# Shaping a minibinder against the ribonuclease VapC

A tyrosine at the end of a helix is the landmark of this site on VapC, a ribonuclease from Euryarchaeota. Our 92-residue minibinder lays two helices against it and reaches a hydrophobic patch with its C-terminal tail. Every structure and binding effect here is computed, not measured.

Target: MYLIDTDVIIDVLRKVEGSREFILELVKEGAFISTVTIAELFSGRDTRDPIKREKLLRFLSHFEALSVTTEIAVLAGELRRDYGLSLGDAIIAATATVYGLTVATGNVKHFGRIKDLPVLVPPYRNSKG

Starting binder: MSEEDRRRERELEREFERLERLVEEAARENASLEELRALFARAEEVRAEIRAAADSKRIKKLRKQIIRLFHQVALLIRKRKEEEGELRGDFI

The two are predicted to dock like this:
Amino acid sequence: MYLIDTDVIIDVLRKVEGSREFILELVKEGAFISTVTIAELFSGRDTRDPIKREKLLRFLSHFEALSVTTEIAVLAGELRRDYGLSLGDAIIAATATVYGLTVATGNVKHFGRIKDLPVLVPPYRNSKG
Amino acid sequence: MSEEDRRRERELEREFERLERLVEEAARENASLEELRALFARAEEVRAEIRAAADSKRIKKLRKQIIRLFHQVALLIRKRKEEEGELRGDFI
């Protein structure tokens, strides 16, 4: 089971080579997104266009969304304090910890420091991401 | 570990077993997407209660079990979405 970081979702939306195939494999095994990722995606100004907004919503329906609960927020604060993470990364790490998920992200240097947190680097990003 | 903690532990084990049986039934009877989402919400509640419980060897085992069950419900939801055609043709 995977928690897909925002950067990987953006890769698919931008049609980065190999990203579609990678996410299709993850979705078959079960893929979640955080509601913080949804917020980040809908901050794009192109979502003002109703056609693009609807297309994004339909794409996101392939993932089960996980809310930033108080439990997750508390753990995210602790991880941010203890590992020096950005708030967004801390929320992703906390969500993955709470639900026993592997983080799919190109940002391995931030997440790889966290003890017992599985990380999957997308193969199409097999350079410094 | 207190008597209160032991009582809570047994209570959570019973709740997990009831939820496990409901998930098995939902899979066998091809439950609707609406029913599966209600089960997902219930699984989340049970997961949170187990995570908050006092540590013990049995509770640590139960935490792994409830996470696996939570994942099972998520896969049932995906399977049901595919069967209803809600995921077709719109991935990109």
């Amino acid at each position: 089971m995977y928690l897909i970081d925002t950067d990987v979702i953006i890769d698919v939306l931008r049609k980065v080579e190999g990203s579609r195939e990678f996410i299709l494999e993850l979705v078959k095994e079960g893929a979640f997104i955080s509601t913080v990722t949804i917020a980040e995606l809908f901050s794009g100004r192109d979502t003002r266009d109703p056609i693009k907004r609807e297309k994004l919503l339909r794409f996101l329906s392939h993932f089960e969304a996980l809310s930033v609960t108080t439990e997750i927020a508390v753990l995210a604060g602790e991880l941010r304090r203890d590992y020096g993470l950005s708030l967004g990364d801390a929320i992703i790490a906390a969500t993955a910890t709470v639900y026993g998920l592997t983080v799919a992200t190109g940002n391995v240097k931030h997440f790889g420091r966290i003890k017992d947190l599985p990380v999957l680097v997308p193969p199409y990003r097999n350079s410094k991401g | 570990m207190s008597e209160e903690d032991r009582r809570r532990e047994r209570e959570l084990e019973r709740e997990f077993e009831r939820l496990e049986r409901l998930v098995e039934e939902a899979a066998r009877e091809n439950a609707s997407l609406e029913e599966l989402r209600a089960l997902f919400a219930r699984a989340e509640e049970v997961r949170a209660e187990i995570r908050a419980a006092a540590d013990s060897k049995r509770i640590k085992k139960l935490r792994k079990q409830i996470i696996r069950l939570f994942h099972q419900v998520a896969l049932l939801i995906r399977k049901r979405k595919e069967e209803e055609g809600e995921l077709r043709g719109d991935f990109i």

Each design is compared with the template, meaning the best binder so far. Replaced residues are the binder's, and the residues they touch are the target's. Replacements come in groups, so explanations are inferences.

## The helices and the face around Tyr99

Design 1 is Arg47Lys/Ile77Met/Lys81Tyr. Arg47 pairs with Glu71 and leans on Tyr99, Ile77 grazes Glu64, and Lys81 bonds to Glu64 and the Ser61 backbone. In a word, the prediction is worse, and by a lot. No reliable pose emerges, perhaps because tyrosine cannot supply Lys81's charge.

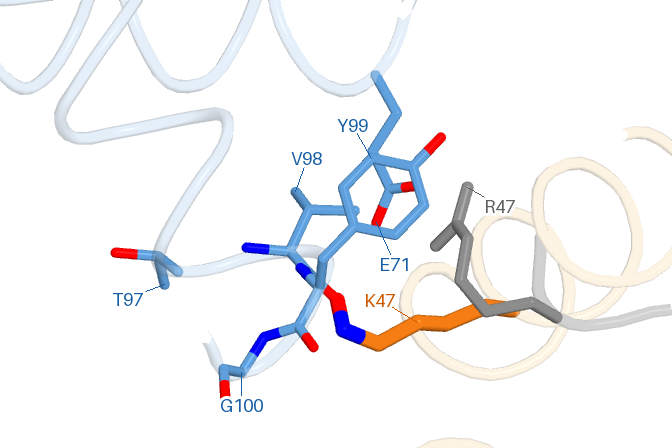
Arg47Lys near target Glu71 and Tyr99, with the old side chain gray, the new one orange and target residues blue. These views use one predicted model apiece and draw its polar contacts as dashes; the discussion ignores those that don't recur across predictions.

Design 2 is Arg37Tyr/His71Leu/Asp90Arg. Arg37 pairs with Glu64, His71 touches Met1 and Leu101 while hydrogen bonding to the Tyr99 backbone, and Asp90 skims Arg58, Phe59 and His62. Modeling suggests a large loss of affinity. The pose is uncertain, though leucine clearly cannot make histidine's side-chain hydrogen bond.

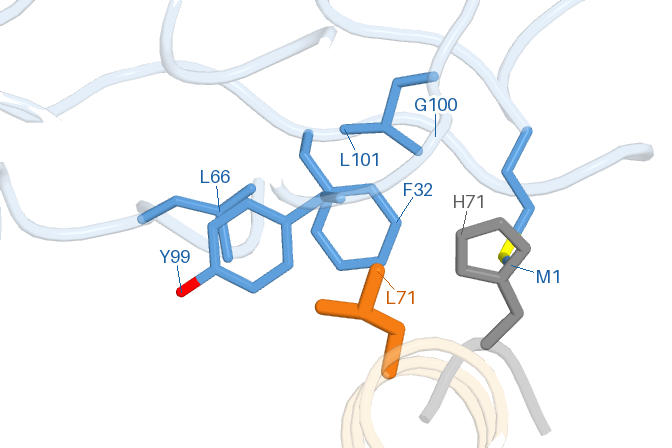
His71Leu among target Met1, Tyr99 and Leu101.

Design 3 is Ile67Val/His71Asn/Phe91Leu. Ile67 brushes Val98 through Gly100, His71 holds the Tyr99 backbone, and Phe91 nestles among Arg20, Ile23, Leu24, Val27, Phe59 and His62. Predicted binding verdict: much worsened. The model cannot place the binder confidently; smaller side chains may leave these surfaces underfilled.

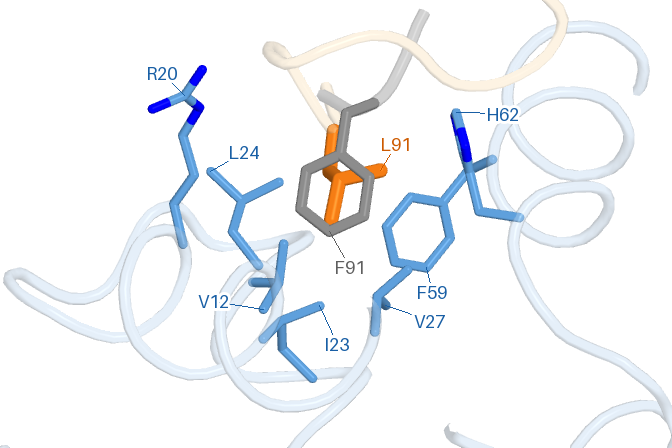
Phe91Leu beside target Ile23, Leu24, Phe59 and His62.

Design 4 is Arg37Glu/Glu44Lys/Ile92Leu. Arg37 pairs with Glu64, Glu44 bonds to Tyr99 near the like-charged Glu71, and Ile92 touches Val12. The short version of the forecast is far worse. There is no trustworthy pose, but repulsion between the new Glu37 and target Glu64 is a plausible cost.

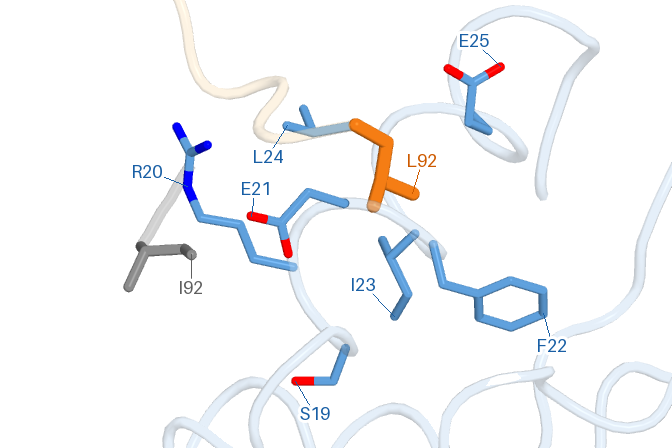
Ile92Leu overlaid on the template's pose, near target Arg20, Ile23 and Leu24.

## The tail and the surface around Val27

Design 5 is Leu75Arg/Arg78Ala/Leu87Tyr. Leu75 rests on Met1, Arg78 on Val27 with a bond to its backbone, and Leu87 on His62. The binder is predicted to gain affinity, and this becomes the template. Arg75 keeps Met1, while Ala78 makes only glancing contact. Tyr87 covers Leu24, Val27 and Lys28 and takes over the bond to the Val27 backbone, so trimming Arg78 may make room for it. The binder's Glu82 also picks up Lys28, and its Glu86 bonds to His62.

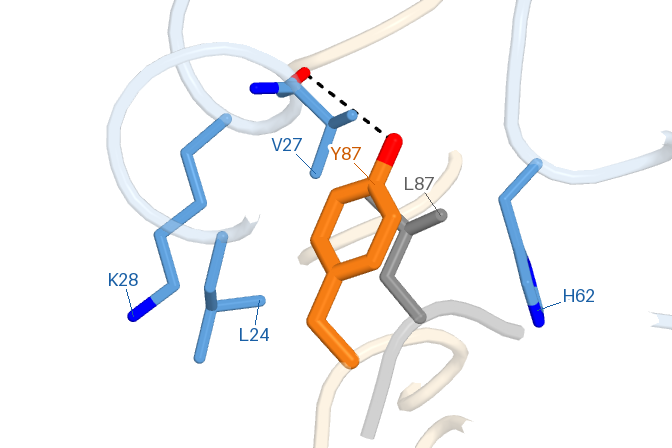
Leu87Tyr by target Leu24, Val27, Lys28 and His62, with the old binder overlaid on the new pose.

Design 6 is Arg51Tyr/Glu82Ala/Tyr87Phe. Arg51 and Glu82 form salt bridges with Glu71 and Lys28, respectively, and Tyr87 bonds to the Val27 backbone. Computed verdict: worsened. Both bridges go, and Phe87 sits on Val27 and His62 without the hydrogen bond. Any of these polar losses could matter.

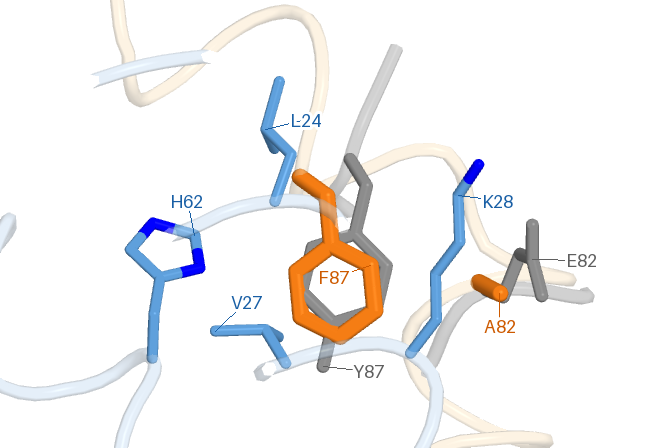
Tyr87Phe/Glu82Ala near target Val27, Lys28 and His62.

Design 7 is Glu86Ser/Phe91Glu/Ile92Gln. Glu86 bonds to His62, Phe91 fills the hydrophobic patch, and Ile92 touches Val12, Arg20 and Phe59. I'd sum up the prediction as worse. Ser86 and Glu91 find no lasting partner, and Gln92 just grazes Arg58. A polar tail presumably gains little from this greasy surface.

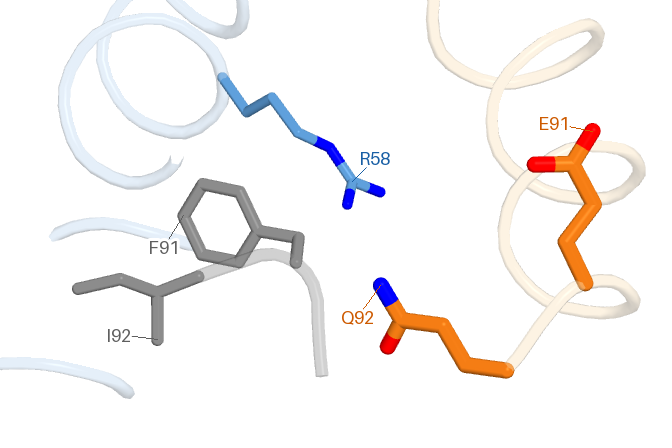
Phe91Glu/Ile92Gln with target Arg58, the old binder overlaid on the new pose.

Design 8 is Ile67Tyr/Tyr87Ala/Phe91Tyr. Ile67 lies against Tyr99, Tyr87 against Leu24, Val27 and Lys28, and Phe91 in the patch. Modeling points to a steep drop in affinity. Tyr67 adds a bond to the Thr97 backbone, but Ala87 and Tyr91 both disengage. Alanine is probably too short, and the patch may not accommodate a hydroxyl.

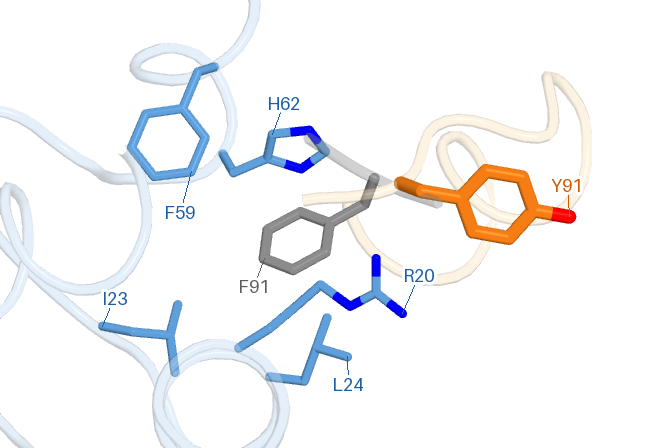
Phe91Tyr near target Ile23, Leu24, Phe59 and His62.

Design 9 is Arg47Tyr/Glu86Asp/Asp90Leu. Arg47 engages Glu71 and Tyr99, Glu86 bonds to His62, and Asp90 has no steady partner. Expected effect on binding: worsened. Tyr47 shifts to Val98, and Asp86 holds His62 only through its own backbone. Leu90 reaches Phe59, His62 and Phe63, but the binder's Phe91 loses Phe59, suggesting the neighbors compete.

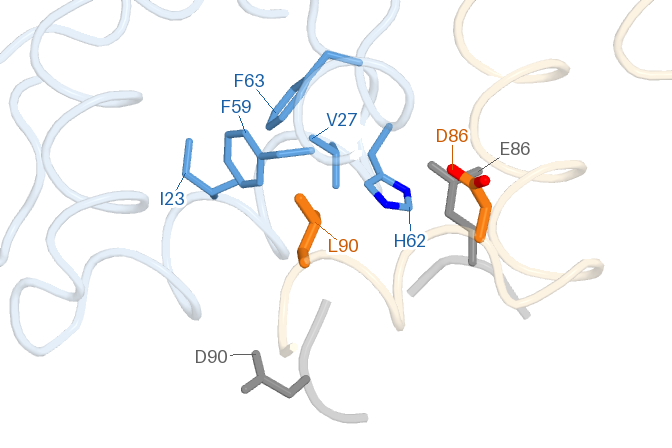
Asp90Leu/Glu86Asp near target Phe59, His62 and Phe63, with the old binder overlaid on the new pose.

Design 10 is Ile77Ala/Tyr87His/Phe91His. Ile77 skims Glu64, while Tyr87 and Phe91 flank Leu24. Put briefly, the prediction is much worse. No dependable pose results; histidine may be too small and polar to stand in for these rings.

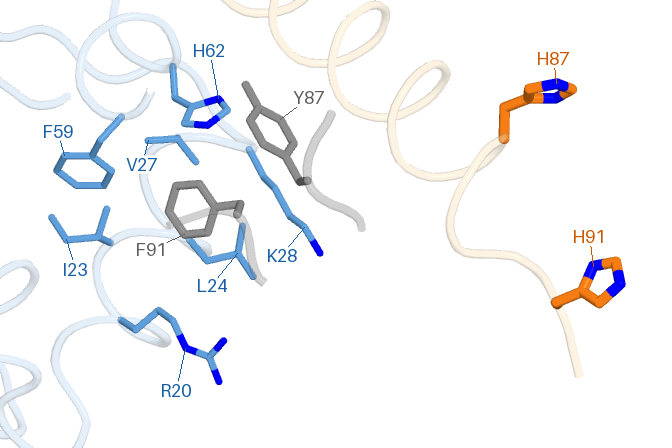
Phe91His/Tyr87His overlaid on the template's pose, by target Leu24, Val27 and Phe59.

Design 11 is Glu44Leu/Tyr87Val/Phe91Leu. Glu44 bonds to Tyr99, and the two tail aromatics span the surface from Arg20 to Lys28. The modeled binder loses a great deal of affinity. Leu44 still touches Tyr99, Val87 keeps only Val27, and Leu91 stays in the patch but loses Arg20. Hydrophobicity alone seems insufficient without the rings' reach.

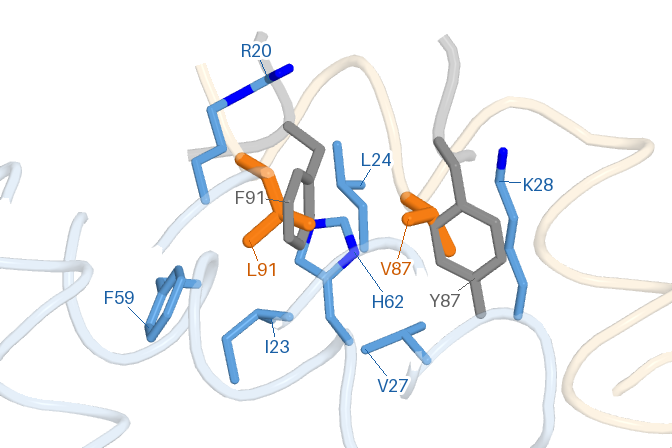
Phe91Leu/Tyr87Val against target Ile23, Leu24, Val27 and Phe59.

## Phe32 and the edges of the helical interface

Design 12 is Phe40Lys/Phe70Leu/Asp90Glu. Both phenylalanines press on Phe32, Phe70 also meets Leu66 and Tyr99, and Asp90 is free. Predicted verdict: sharply worsened. The binder has no convincing pose, plausibly because the aromatic cluster around target Phe32 is dismantled.

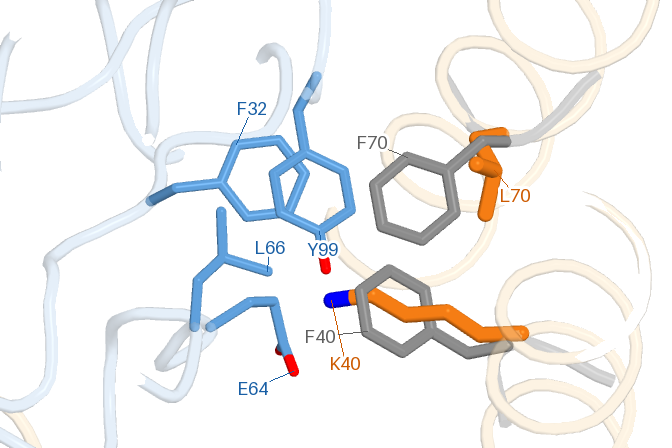
Phe70Leu/Phe40Lys overlaid on the template's pose, near target Phe32, Leu66 and Tyr99.

Design 13 is Glu44Gln/Arg47Phe/Tyr87Phe. Glu44 and Arg47 both touch Tyr99, Arg47 also pairs with Glu71, and Tyr87 bonds to the Val27 backbone. My one-word summary of the prediction is worse. Gln44 makes only faint contact, and Phe47 settles on Val98 and Tyr99. Phe87 keeps the tyrosine's packing without its hydrogen bond, again hinting that the hydroxyl helps.

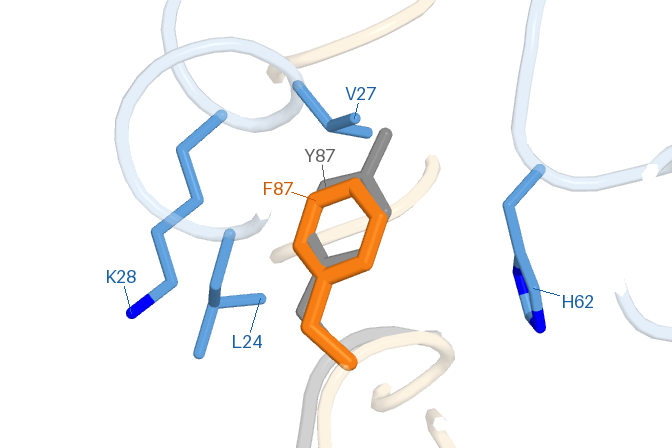
Tyr87Phe beside target Leu24, Val27 and Lys28.

Design 14 is Glu44Val/Ile67Phe/Ala78His. Glu44 and Ile67 contact Tyr99, and Ala78 skims Val27 through Gly30. Modeling suggests the binder gives up much of its affinity. With the pose unresolved, I can only guess that His78 crowds the binder's Tyr87.

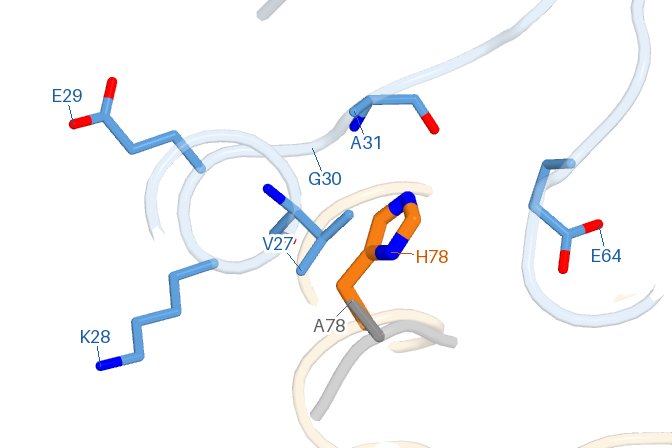
Ala78His next to target Val27, Lys28, Glu29 and Gly30.

Design 15 is Arg47His/Ile67Asn/Glu82Asp. Arg47 engages Glu71 and Tyr99, Ile67 rests on Tyr99, and Glu82 pairs with Lys28. Computed binding verdict: improved, making this the new template. His47 and Asp82 keep their packing on Tyr99 and Lys28 but drop the salt bridges, and the binder's Glu44 leaves Tyr99. Asn67 stays on Tyr99 and adds a hydrogen bond to the Val98 backbone, which may outweigh those losses.

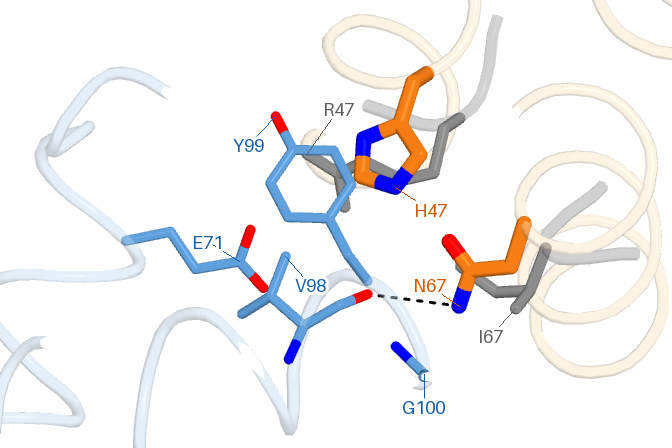
Ile67Asn/Arg47His near target Glu71, Val98 and Tyr99.

## The last helix and the patch beside His62

Design 16 is Ala48Thr/Ile77Leu/Asp90Tyr. Ala48 has no lasting contact, Ile77 grazes Glu64, and Asp90 grazes Arg20. Boiled down, the forecast is worse. Thr48 brushes Thr69 and Tyr99, Leu77 meets Glu64, and Tyr90 takes His62. The binder's Phe91 loses His62 and its Lys81 loses the Ser61 bond, so new contacts may be displacing more useful ones.

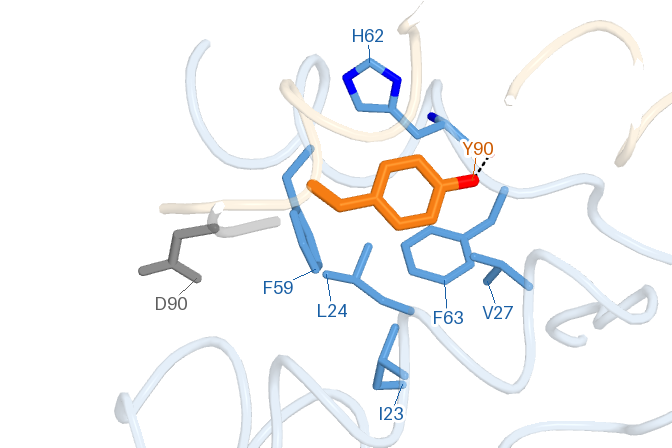
Asp90Tyr near target Phe59, His62 and Phe63, with the old binder overlaid on the new pose.

Design 17 is Ala74Ile/Ile77Leu/Phe91Ala. Ala74 sits on Phe32, Ile77 skims Glu64, and Phe91 occupies the patch. Predicted affinity falls sharply. Ile74 spreads onto Met1, Gly30 and Glu64, and Leu77 meets Glu64, but Ala91 offers only a backbone bond to His62. The binder's Ile92 moves onto Leu24 and His62, apparently a poor substitute for the ring, and its Tyr87 loses the Val27 bond.

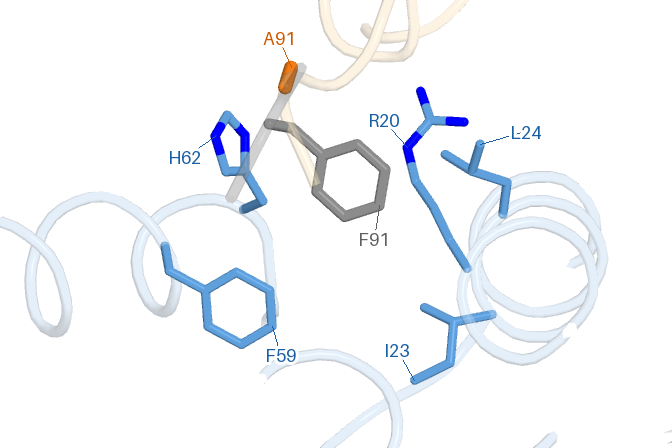
Phe91Ala by target Ile23, Leu24, Phe59 and His62.

Design 18 is Arg75Pro/Ala78Gly/Phe91His. Arg75 touches Met1, Ala78 lies lightly against Val27 through Gly30, and Phe91 fills the patch. Modeled verdict: greatly worsened. Pro75 touches Met1, Glu29 and Gly30, Gly78 loses contact, and His91 merely brushes His62. Proline and glycine probably destabilize the helix just as the tail loses its anchor.

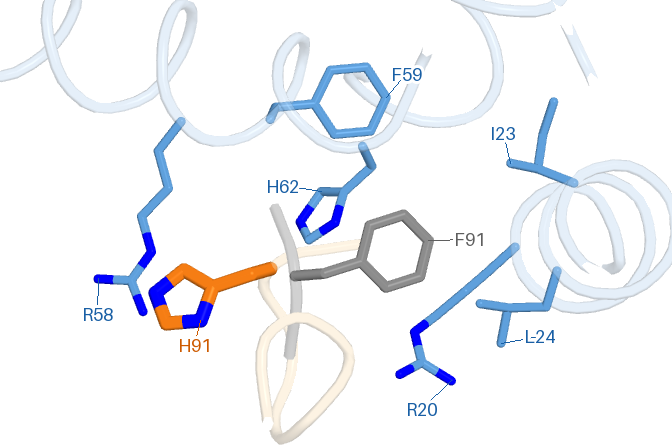
Phe91His near target Leu24, Phe59 and His62.

## What VapC wants from a binder

The best binder is design 15, which carries Leu75Arg/Arg78Ala/Leu87Tyr and Arg47His/Ile67Asn/Glu82Asp. It is predicted to bind far better than the starting design, with a confidently modeled interface.

Final binder: MSEEDRRRERELEREFERLERLVEEAARENASLEELRALFARAEEVHAEIRAAADSKRIKKLRKQINRLFHQVARLIAKRKDEEGEYRGDFI

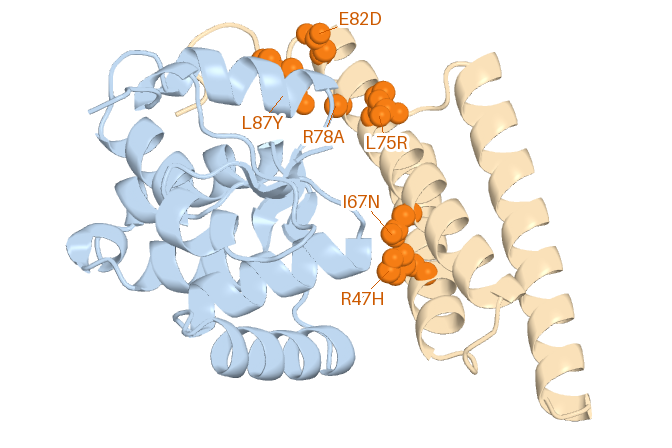
The final complex, with the target pale blue, the binder pale orange and side chains that differ from the start as orange spheres.

The predictions favor aromatic anchors on the binder: Phe40 and Phe70 against target Phe32, Phe91 in the Ile23/Leu24/Phe59 patch with Ile92 alongside, and Tyr87 across Val27. Every design that replaces Phe91 or Tyr87 fares worse, though none tests either alone.

They also favor polar side chains that reach the target's backbone: Asn67 to Val98, His71 to Tyr99, Lys81 to Ser61 and Tyr87 to Val27. The binder's Arg37, Lys81 and Arg51 supply positive charge for target Glu64 and Glu71, whereas salt bridges from positions 47 and 82 look dispensable. Histidine suits 47, and alanine suits 78 alongside Tyr87.

On this computed evidence, avoid shrinking the anchors, making positions 91 and 92 polar, adding bulk at 90 that competes with Phe91, placing an acid opposite target Glu64, or putting proline and glycine into the last helix.